Researcher: This site on excisionase mixes greasy and charged side chains on a mostly helical surface. A nanobody has to cover the former while offering partners to any charges it takes out of water.

The target sequence is: MPKAEIIYRPANQSEKATYGDYAHLCQIWEGLTVGTAKGWAAEMREHPDFRQFIDNPTHRIVFVNYEGFRLFVKWKSRNRYRPKKETLAEMLENIKREKQLGV

The starting nanobody is: QVQLVESGGALVQPGGSLRLSCAASGFTSGLYLISWYRQAPGKEREWVAAIVSIVGSTSYEDSVKGRFTISRDDARNTVYLQMNSLKPEDTAVYYCARTDLLPLDTYTYWGQGTQVTVSS

A model of the two together, with the target as the first chain:
């Protein structure tokens, strides 16, 4: 509980190095266009498991959590053709088990 | 040094309730997954429920949906599994496990387990 003083706390203490705008996303993900990044960010905002990774303090400014975006890309790939979509938690459990079993 | 300690396992009657705790110490903050697994005698360990740090995304194995609730208390570094409407088939040793997600690594830390017995 913050009690003795007003302290600015980012949503995640690791976020200072982990957020970027669409231009920075396109630098990290070779071949990603700004148009695609915006479209995927819109999908993330509509998804209860991913919406917290997108922060829009104004209509012109977006901050995308890089790890959240990476997880979303993995999620899209795994779930494109699944009749029942995984939750984020389920995906992470499945990936963990697959990696322990795979060669 | 990192440690996960489960507690709360007990003998309960069918229809009863129990809350398991998984207390963590020594871990760095960040994005991670906490899972509950269970293992009955002679069976493979099976996944029960999971929660993602920060986001709070949860998932449940079908047979426990609506009966079990996973939650976390960040101030106490503890994850809970509230088990209601317990059935004899829920009898098992329950383990909590933590997987750090940076990178998506398969390394998982395990607790020692806590015994849950739902009597006939």
């Amino acid at each position: 509980m913050p009690k003795a003083e007003i302290i600015y706390r980012p949503a995640n203490q690791s976020e200072k190095a982990t957020y970027g705008d669409y231009a920075h996303l396109c630098q990290i993900w070779e071949g990603l266009t700004v148009g695609t990044a915006k479209g995927w960010a819109a999908e993330m905002r509509e998804h209860p498991d991913f919406r917290q990774f997108i922060d829009n303090p104004t209509h012109r400014i977006v901050f995308v959590n890089y790890e959240g975006f990476r997880l979303f890309v993995k999620w899209k790939s795994r779930n494109r053709y699944r009749p029942k979509k995984e939750t984020l938690a389920e995906m992470l459990e499945n990936i963990k088990r697959e990696k322990q079993l795979g060669v | 040094q990192v440690q996960l300690v489960e507690s709360g396992g007990a003998l309960v009657q069918p229809g009863g309730s129990l809350r398991l705790s998984c207390a963590a110490s020594g871990f760095t903050s960040g994005l991670y997954l906490i899972s509950w697994y269970r293992q009955a005698p002679g069976k493979e360990r099976e996944w029960v429920a999971a929660i993602v740090s920060i986001v709070g995304s949860t998932s449940y194995e079908d047979s426990v949906k609506g009966r079990f609730t996973i939650s976390r208390d960040d101030a106490r570094n503890t994850v809970y599994l509230q088990m209601n409407s317990l059935k004899p088939e829920d009898t098992a040793v329950y383990y909590c496990a933590r997987t750090d997600l940076l990178p998506l690594d398969t390394y998982t830390y395990w607790g020692q387990g806590t015994q849950v017995t739902v009597s006939s």

Modeller: Every structure and effect on binding here is a computed estimate, not a measurement. Numbering runs sequentially along each chain, without an antibody scheme. Each round makes replacements in the template, the best binder so far.

Researcher: The first round combines Leu33Arg, Leu104Tyr and Thr108Ile. Binder Leu33 rests against target Leu92 and Glu93, Thr108 meets target Lys96, and Leu104 has no steady partner. Is affinity gained or lost?

Modeller: A large loss is predicted, with no reliable bound arrangement. Arginine may crowd the contact at 33, but the three effects cannot be separated.

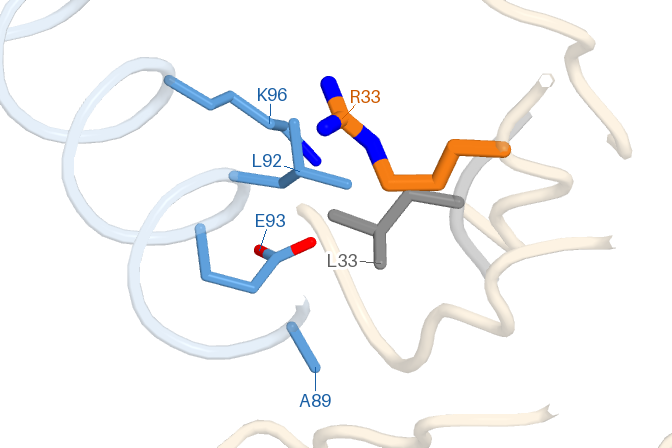
Leu33Arg, with the old side chain gray, the new one orange, and target Ala89, Leu92, Glu93 and Lys96 blue. These views use one predicted model apiece and draw its polar contacts as dashes; some don't hold up in repeat predictions, and the text doesn't count them.

Researcher: Might Ala50Phe, Asp105Ile and Thr108Glu together bind more poorly? Binder Ala50 touches target Glu93, Asp105 grazes target Lys99, and Thr108 meets target Lys96.

Modeller: Yes, far poorer binding is expected, and the binder's placement becomes uncertain. Phenylalanine may be too bulky, though the other replacements could contribute.

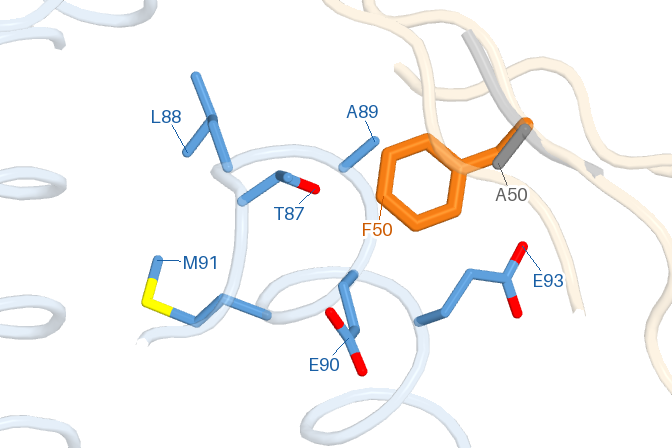
Ala50Phe, overlaid on the template's pose, near target Ala89, Glu90 and Glu93.

Researcher: Leu102, in the binder's CDR3 loop, lies against target Glu67. Should I expect Leu102Pro to boost binding?

Modeller: Yes, a boost is predicted, and this becomes the template. Proline keeps that contact, while binder Ser57 gains a hydrogen bond to the backbone of target Leu88. Perhaps leucine's greasy branch suits this charged neighborhood poorly.

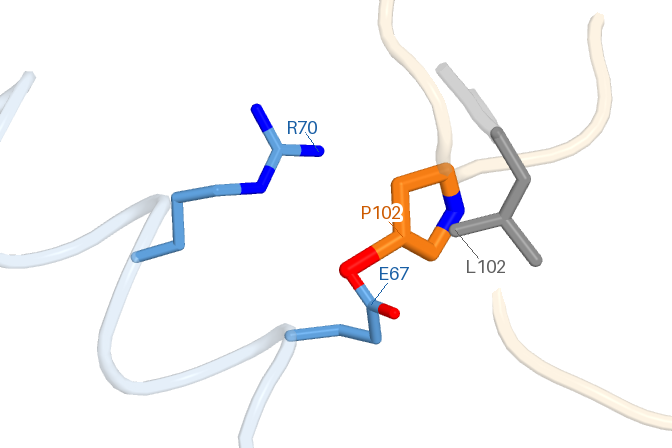
Leu102Pro beside target Glu67 and Arg70.

Researcher: Ser35 in CDR1 hydrogen-bonds to target Glu93. Is Ser35Arg expected to increase affinity?

Modeller: No, a steep decrease is expected, and no convincing complex forms. Although the charges are complementary, arginine probably cannot fit where serine reaches the acid.

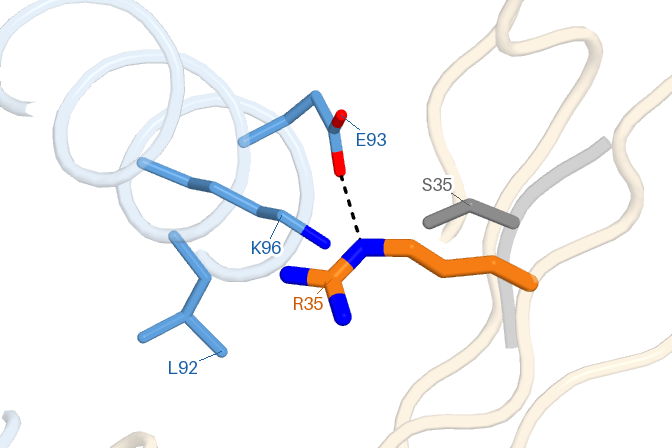
Ser35Arg with target Leu92, Glu93 and Lys96.

Researcher: Val52 in CDR2 sits against target Leu88 and Ala89. Does Val52Tyr gain or lose affinity?

Modeller: It is predicted to lose heavily, leaving no dependable pose. This nonpolar patch likely has room for valine but not for an aromatic ring.

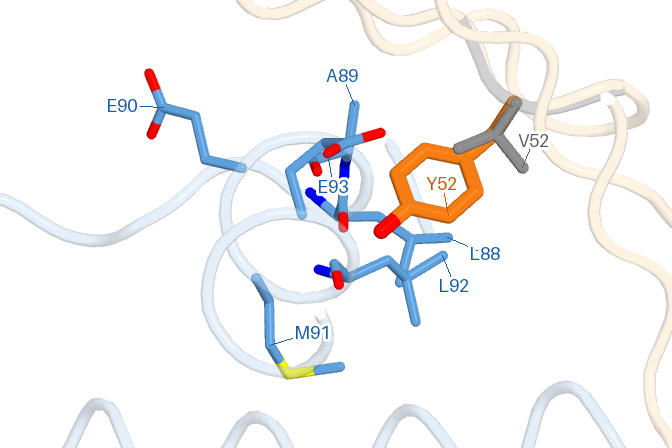
Val52Tyr, overlaid on the template's pose, near target Leu88, Ala89 and Leu92.

Researcher: Binder Pro102 touches target Glu67. Might Pro102Arg bind more poorly?

Modeller: No, predicted binding is similar, so proline stays. Arginine contacts target Glu67 and Lys16, and attraction to one may be offset by repulsion from the other.

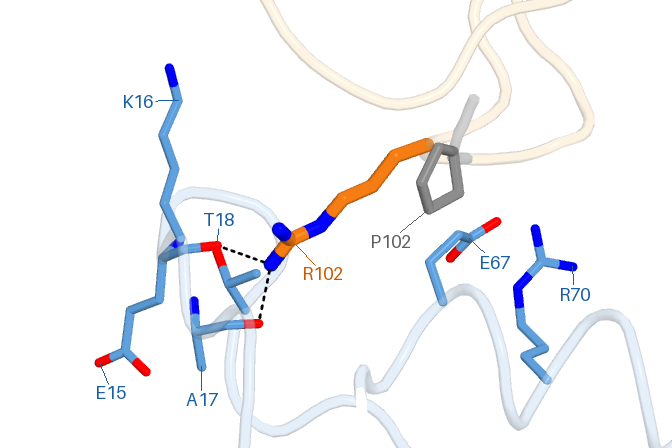
Pro102Arg with target Lys16, Glu67 and Arg70.

Researcher: Should Val52Trp, Val55Asn and Ser57His together boost binding? In CDR2, Val52 touches target Leu88 and Ala89, and Val55 touches target Gln52 and Phe53. Binder Ser57 hydrogen-bonds to target Asp49 and the backbone of target Leu88 and Ala89.

Modeller: No, expect a sharp decline, with no trustworthy placement. Tryptophan may overfill position 52 and histidine may disrupt serine's bonds, but no single cause is isolated.

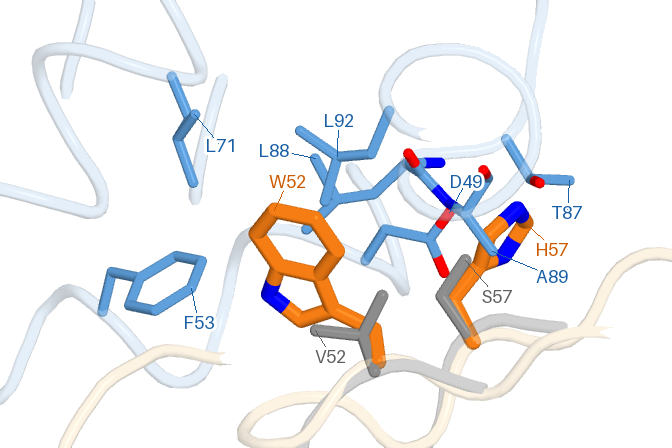
Val52Trp and Ser57His, overlaid on the template's pose, near target Asp49, Leu88 and Ala89.

Researcher: Are Ile54Leu, Val55Ser and Pro102Arg together expected to increase affinity? Binder Ile54 only brushes target Gln52, Val55 meets target Gln52 and Phe53, and Pro102 meets target Glu67.

Modeller: Yes, an increase is expected, and all three enter the template. Binder Leu54 and Ser55 both touch target Phe53, and the serine hydrogen-bonds to the backbone of target Asp49. Binder Arg102 contacts target Glu67, and binder Leu31 regains its starting contact with target Leu71. The new hydrogen bond plausibly helps, though this round alone cannot assign credit.

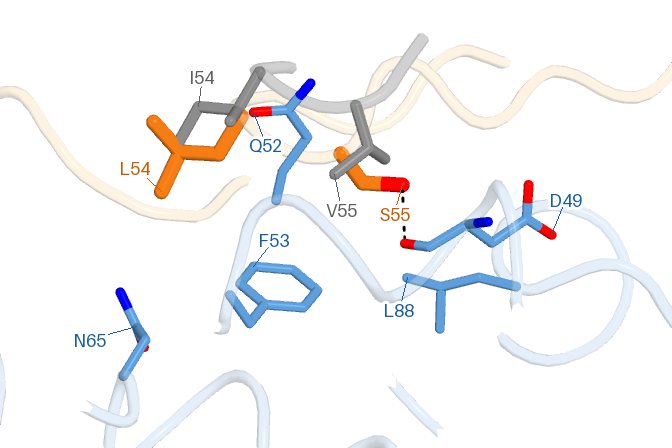
Val55Ser and Ile54Leu with target Asp49, Gln52 and Phe53.

Researcher: With binder Arg102 now against target Glu67, does Arg102Pro gain or lose affinity?

Modeller: Neither, by prediction, so arginine stays. Proline only skims target Glu67 and Arg70, while binder Leu104 picks up target Ile95. Arginine's contact seems to add little over proline's.

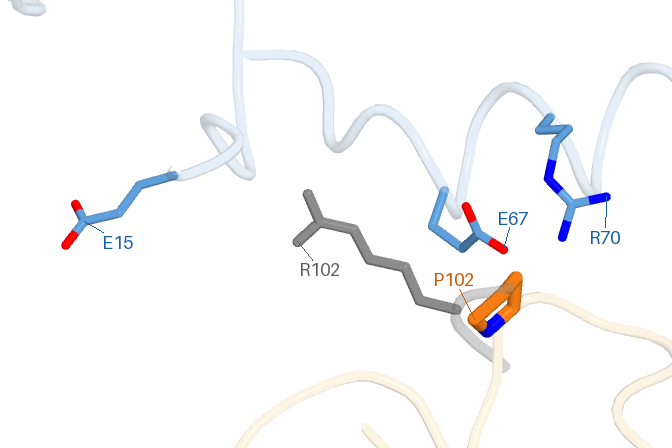
Arg102Pro with target Glu15, Glu67 and Arg70.

Researcher: Leu101 in CDR3 rests on target Leu92. Might Leu101Tyr bind more poorly?

Modeller: Yes, much poorer binding is expected, with no well-defined complex. The two leucines probably make a close hydrophobic fit that a longer, flat ring cannot reproduce.

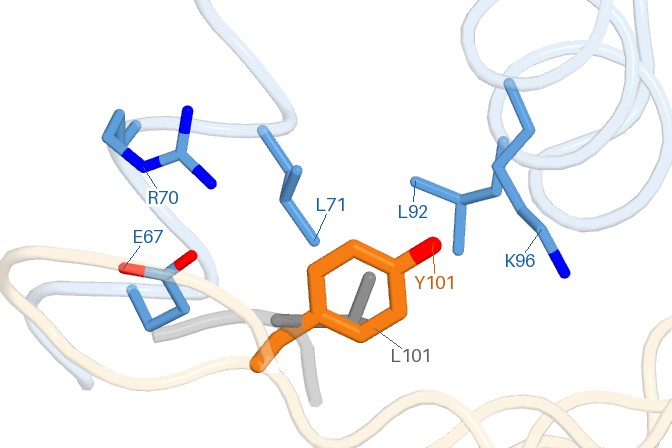
Leu101Tyr with target Arg70, Leu71 and Leu92.

Researcher: Should I expect a boost from Ser35Gln, at the binder serine that bonds to target Glu93?

Modeller: No, expect a large decline, and the pose is unresolved. Glutamine and arginine can both donate hydrogen bonds, so length is the likely problem they share.

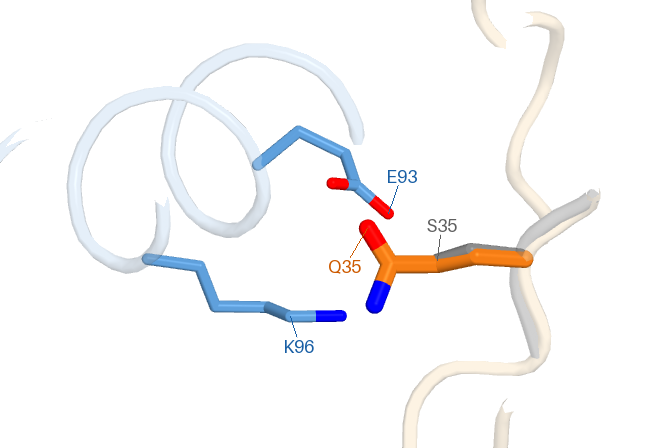
Ser35Gln, overlaid on the template's pose, near target Glu93 and Lys96.

Researcher: Binder Leu54 touches target Phe53. Is Leu54Ile expected to increase affinity?

Modeller: Yes, an increase is expected, and isoleucine returns to the template. It contacts both Gln52 and Phe53 on the target, perhaps because branching nearer the backbone fits this surface better. This template differs from the earlier Pro102Arg variant, which made no headway, only by Val55Ser, so that comparison supports a benefit from serine.

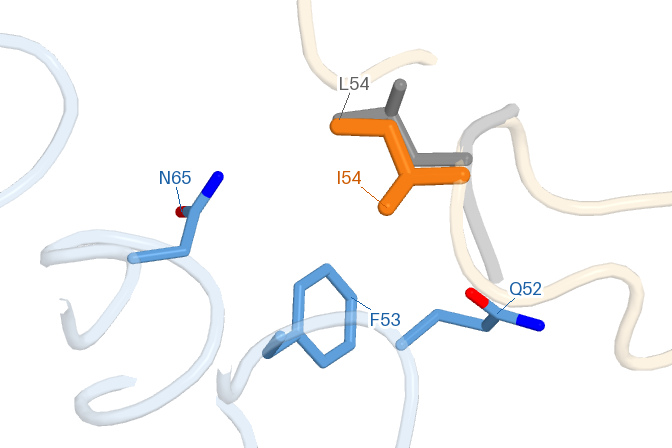
Leu54Ile with target Gln52, Phe53 and Asn65.

Researcher: Thr108 in CDR3 now makes only glancing contact with target Lys96. Does Thr108Asp gain or lose affinity?

Modeller: Predicted affinity is about the same, so threonine stays. Aspartate forms a salt bridge with that lysine, but the cost of shedding water may cancel the attraction.

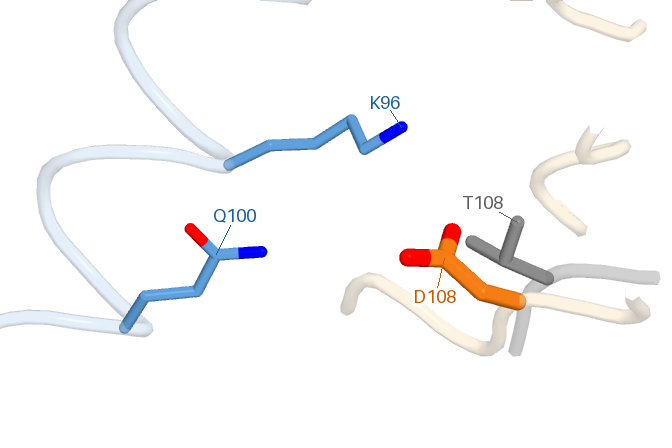
Thr108Asp with target Lys96 and Gln100.

Researcher: Binder Ile54 lies against target Gln52 and Phe53. Might Ile54Gly bind more poorly?

Modeller: Yes, far poorer binding is expected, without a settled pose. Glycine removes the packing side chain and may also loosen CDR2.

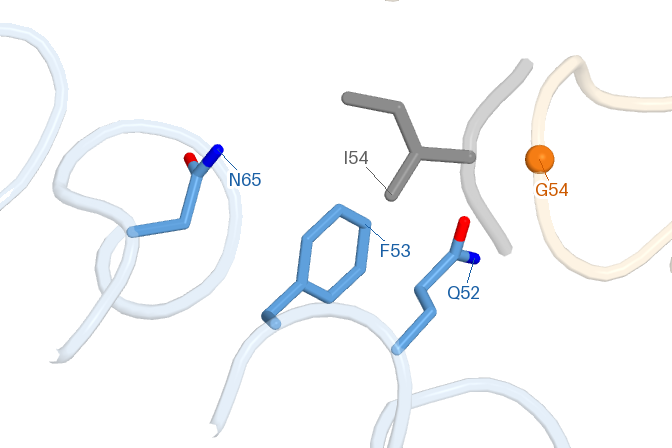
Ile54Gly with target Gln52, Phe53 and Asn65.

Researcher: Ala50 in CDR2 sits against target Glu93. Should I expect Ala50Asn to boost binding?

Modeller: No, expect a severe decline, with no credible bound position. Asparagine could in principle bond to the acid, but there is probably room for little more than a methyl group.

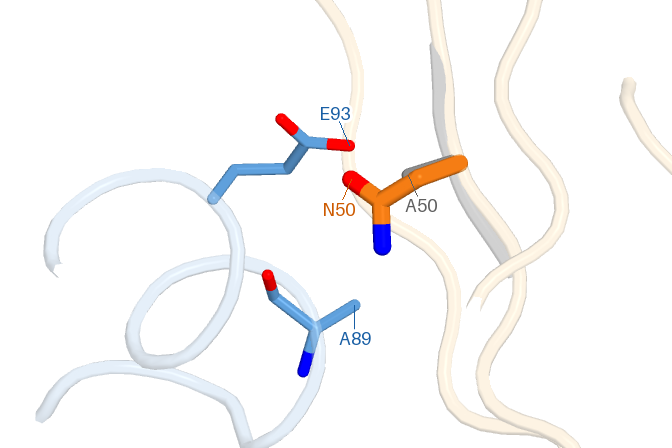
Ala50Asn, overlaid on the template's pose, near target Ala89 and Glu93.

Researcher: Are Ser35Arg, Ile54Val and Thr108Asn together expected to increase affinity? Binder Ser35 bonds to target Glu93, Ile54 meets target Gln52 and Phe53, and Thr108 grazes target Lys96.

Modeller: No, a large decrease is expected, with no reliable interface. Ser35Arg was very damaging alone and may suffice here, so the other two cannot be judged.

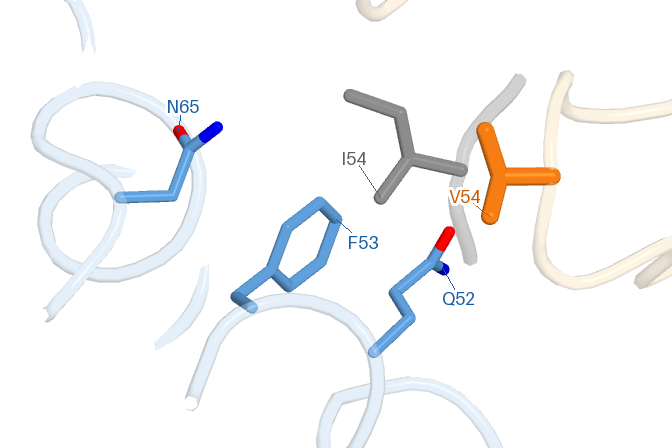
Ile54Val with target Gln52, Phe53 and Asn65.

Researcher: Which design ranks best overall?

Modeller: The template left by the Leu54Ile round: QVQLVESGGALVQPGGSLRLSCAASGFTSGLYLISWYRQAPGKEREWVAAIVSISGSTSYEDSVKGRFTISRDDARNTVYLQMNSLKPEDTAVYYCARTDLRPLDTYTYWGQGTQVTVSS

It differs from the start by Val55Ser and Leu102Arg. Its predicted binding is far better, with moderate confidence in the modelled interface.

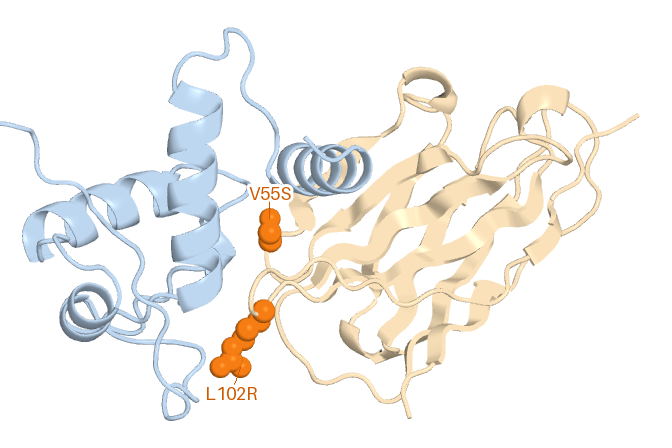
The final complex, with the target pale blue, the binder pale orange, and the side chains from Val55Ser and Leu102Arg as orange spheres.

Researcher: What does this target want from a binder?

Modeller: The predictions favor small side chains facing target Glu93: a hydrogen-bonding serine at binder position 35 and alanine at 50. In the best design, framework Trp47 also bonds to that glutamate, while binder Tyr37 and Thr99 bond to target Lys96.

They favor aliphatic residues over the greasy surface, with binder Leu33, Val52 and Leu101 around target Leu92, and binder Leu31 and Ile54 on target Phe53. Serines at binder positions 55 and 57 supply short-reach hydrogen bonds to target Asp49 and the target backbone.

Binder position 102 takes proline or arginine about equally, and a salt bridge from 108 brings no predicted gain. The changes to avoid are longer side chains at 35 or 50, even chemically complementary ones, aromatic rings at 52 or 101, and loss of the side chain at 54.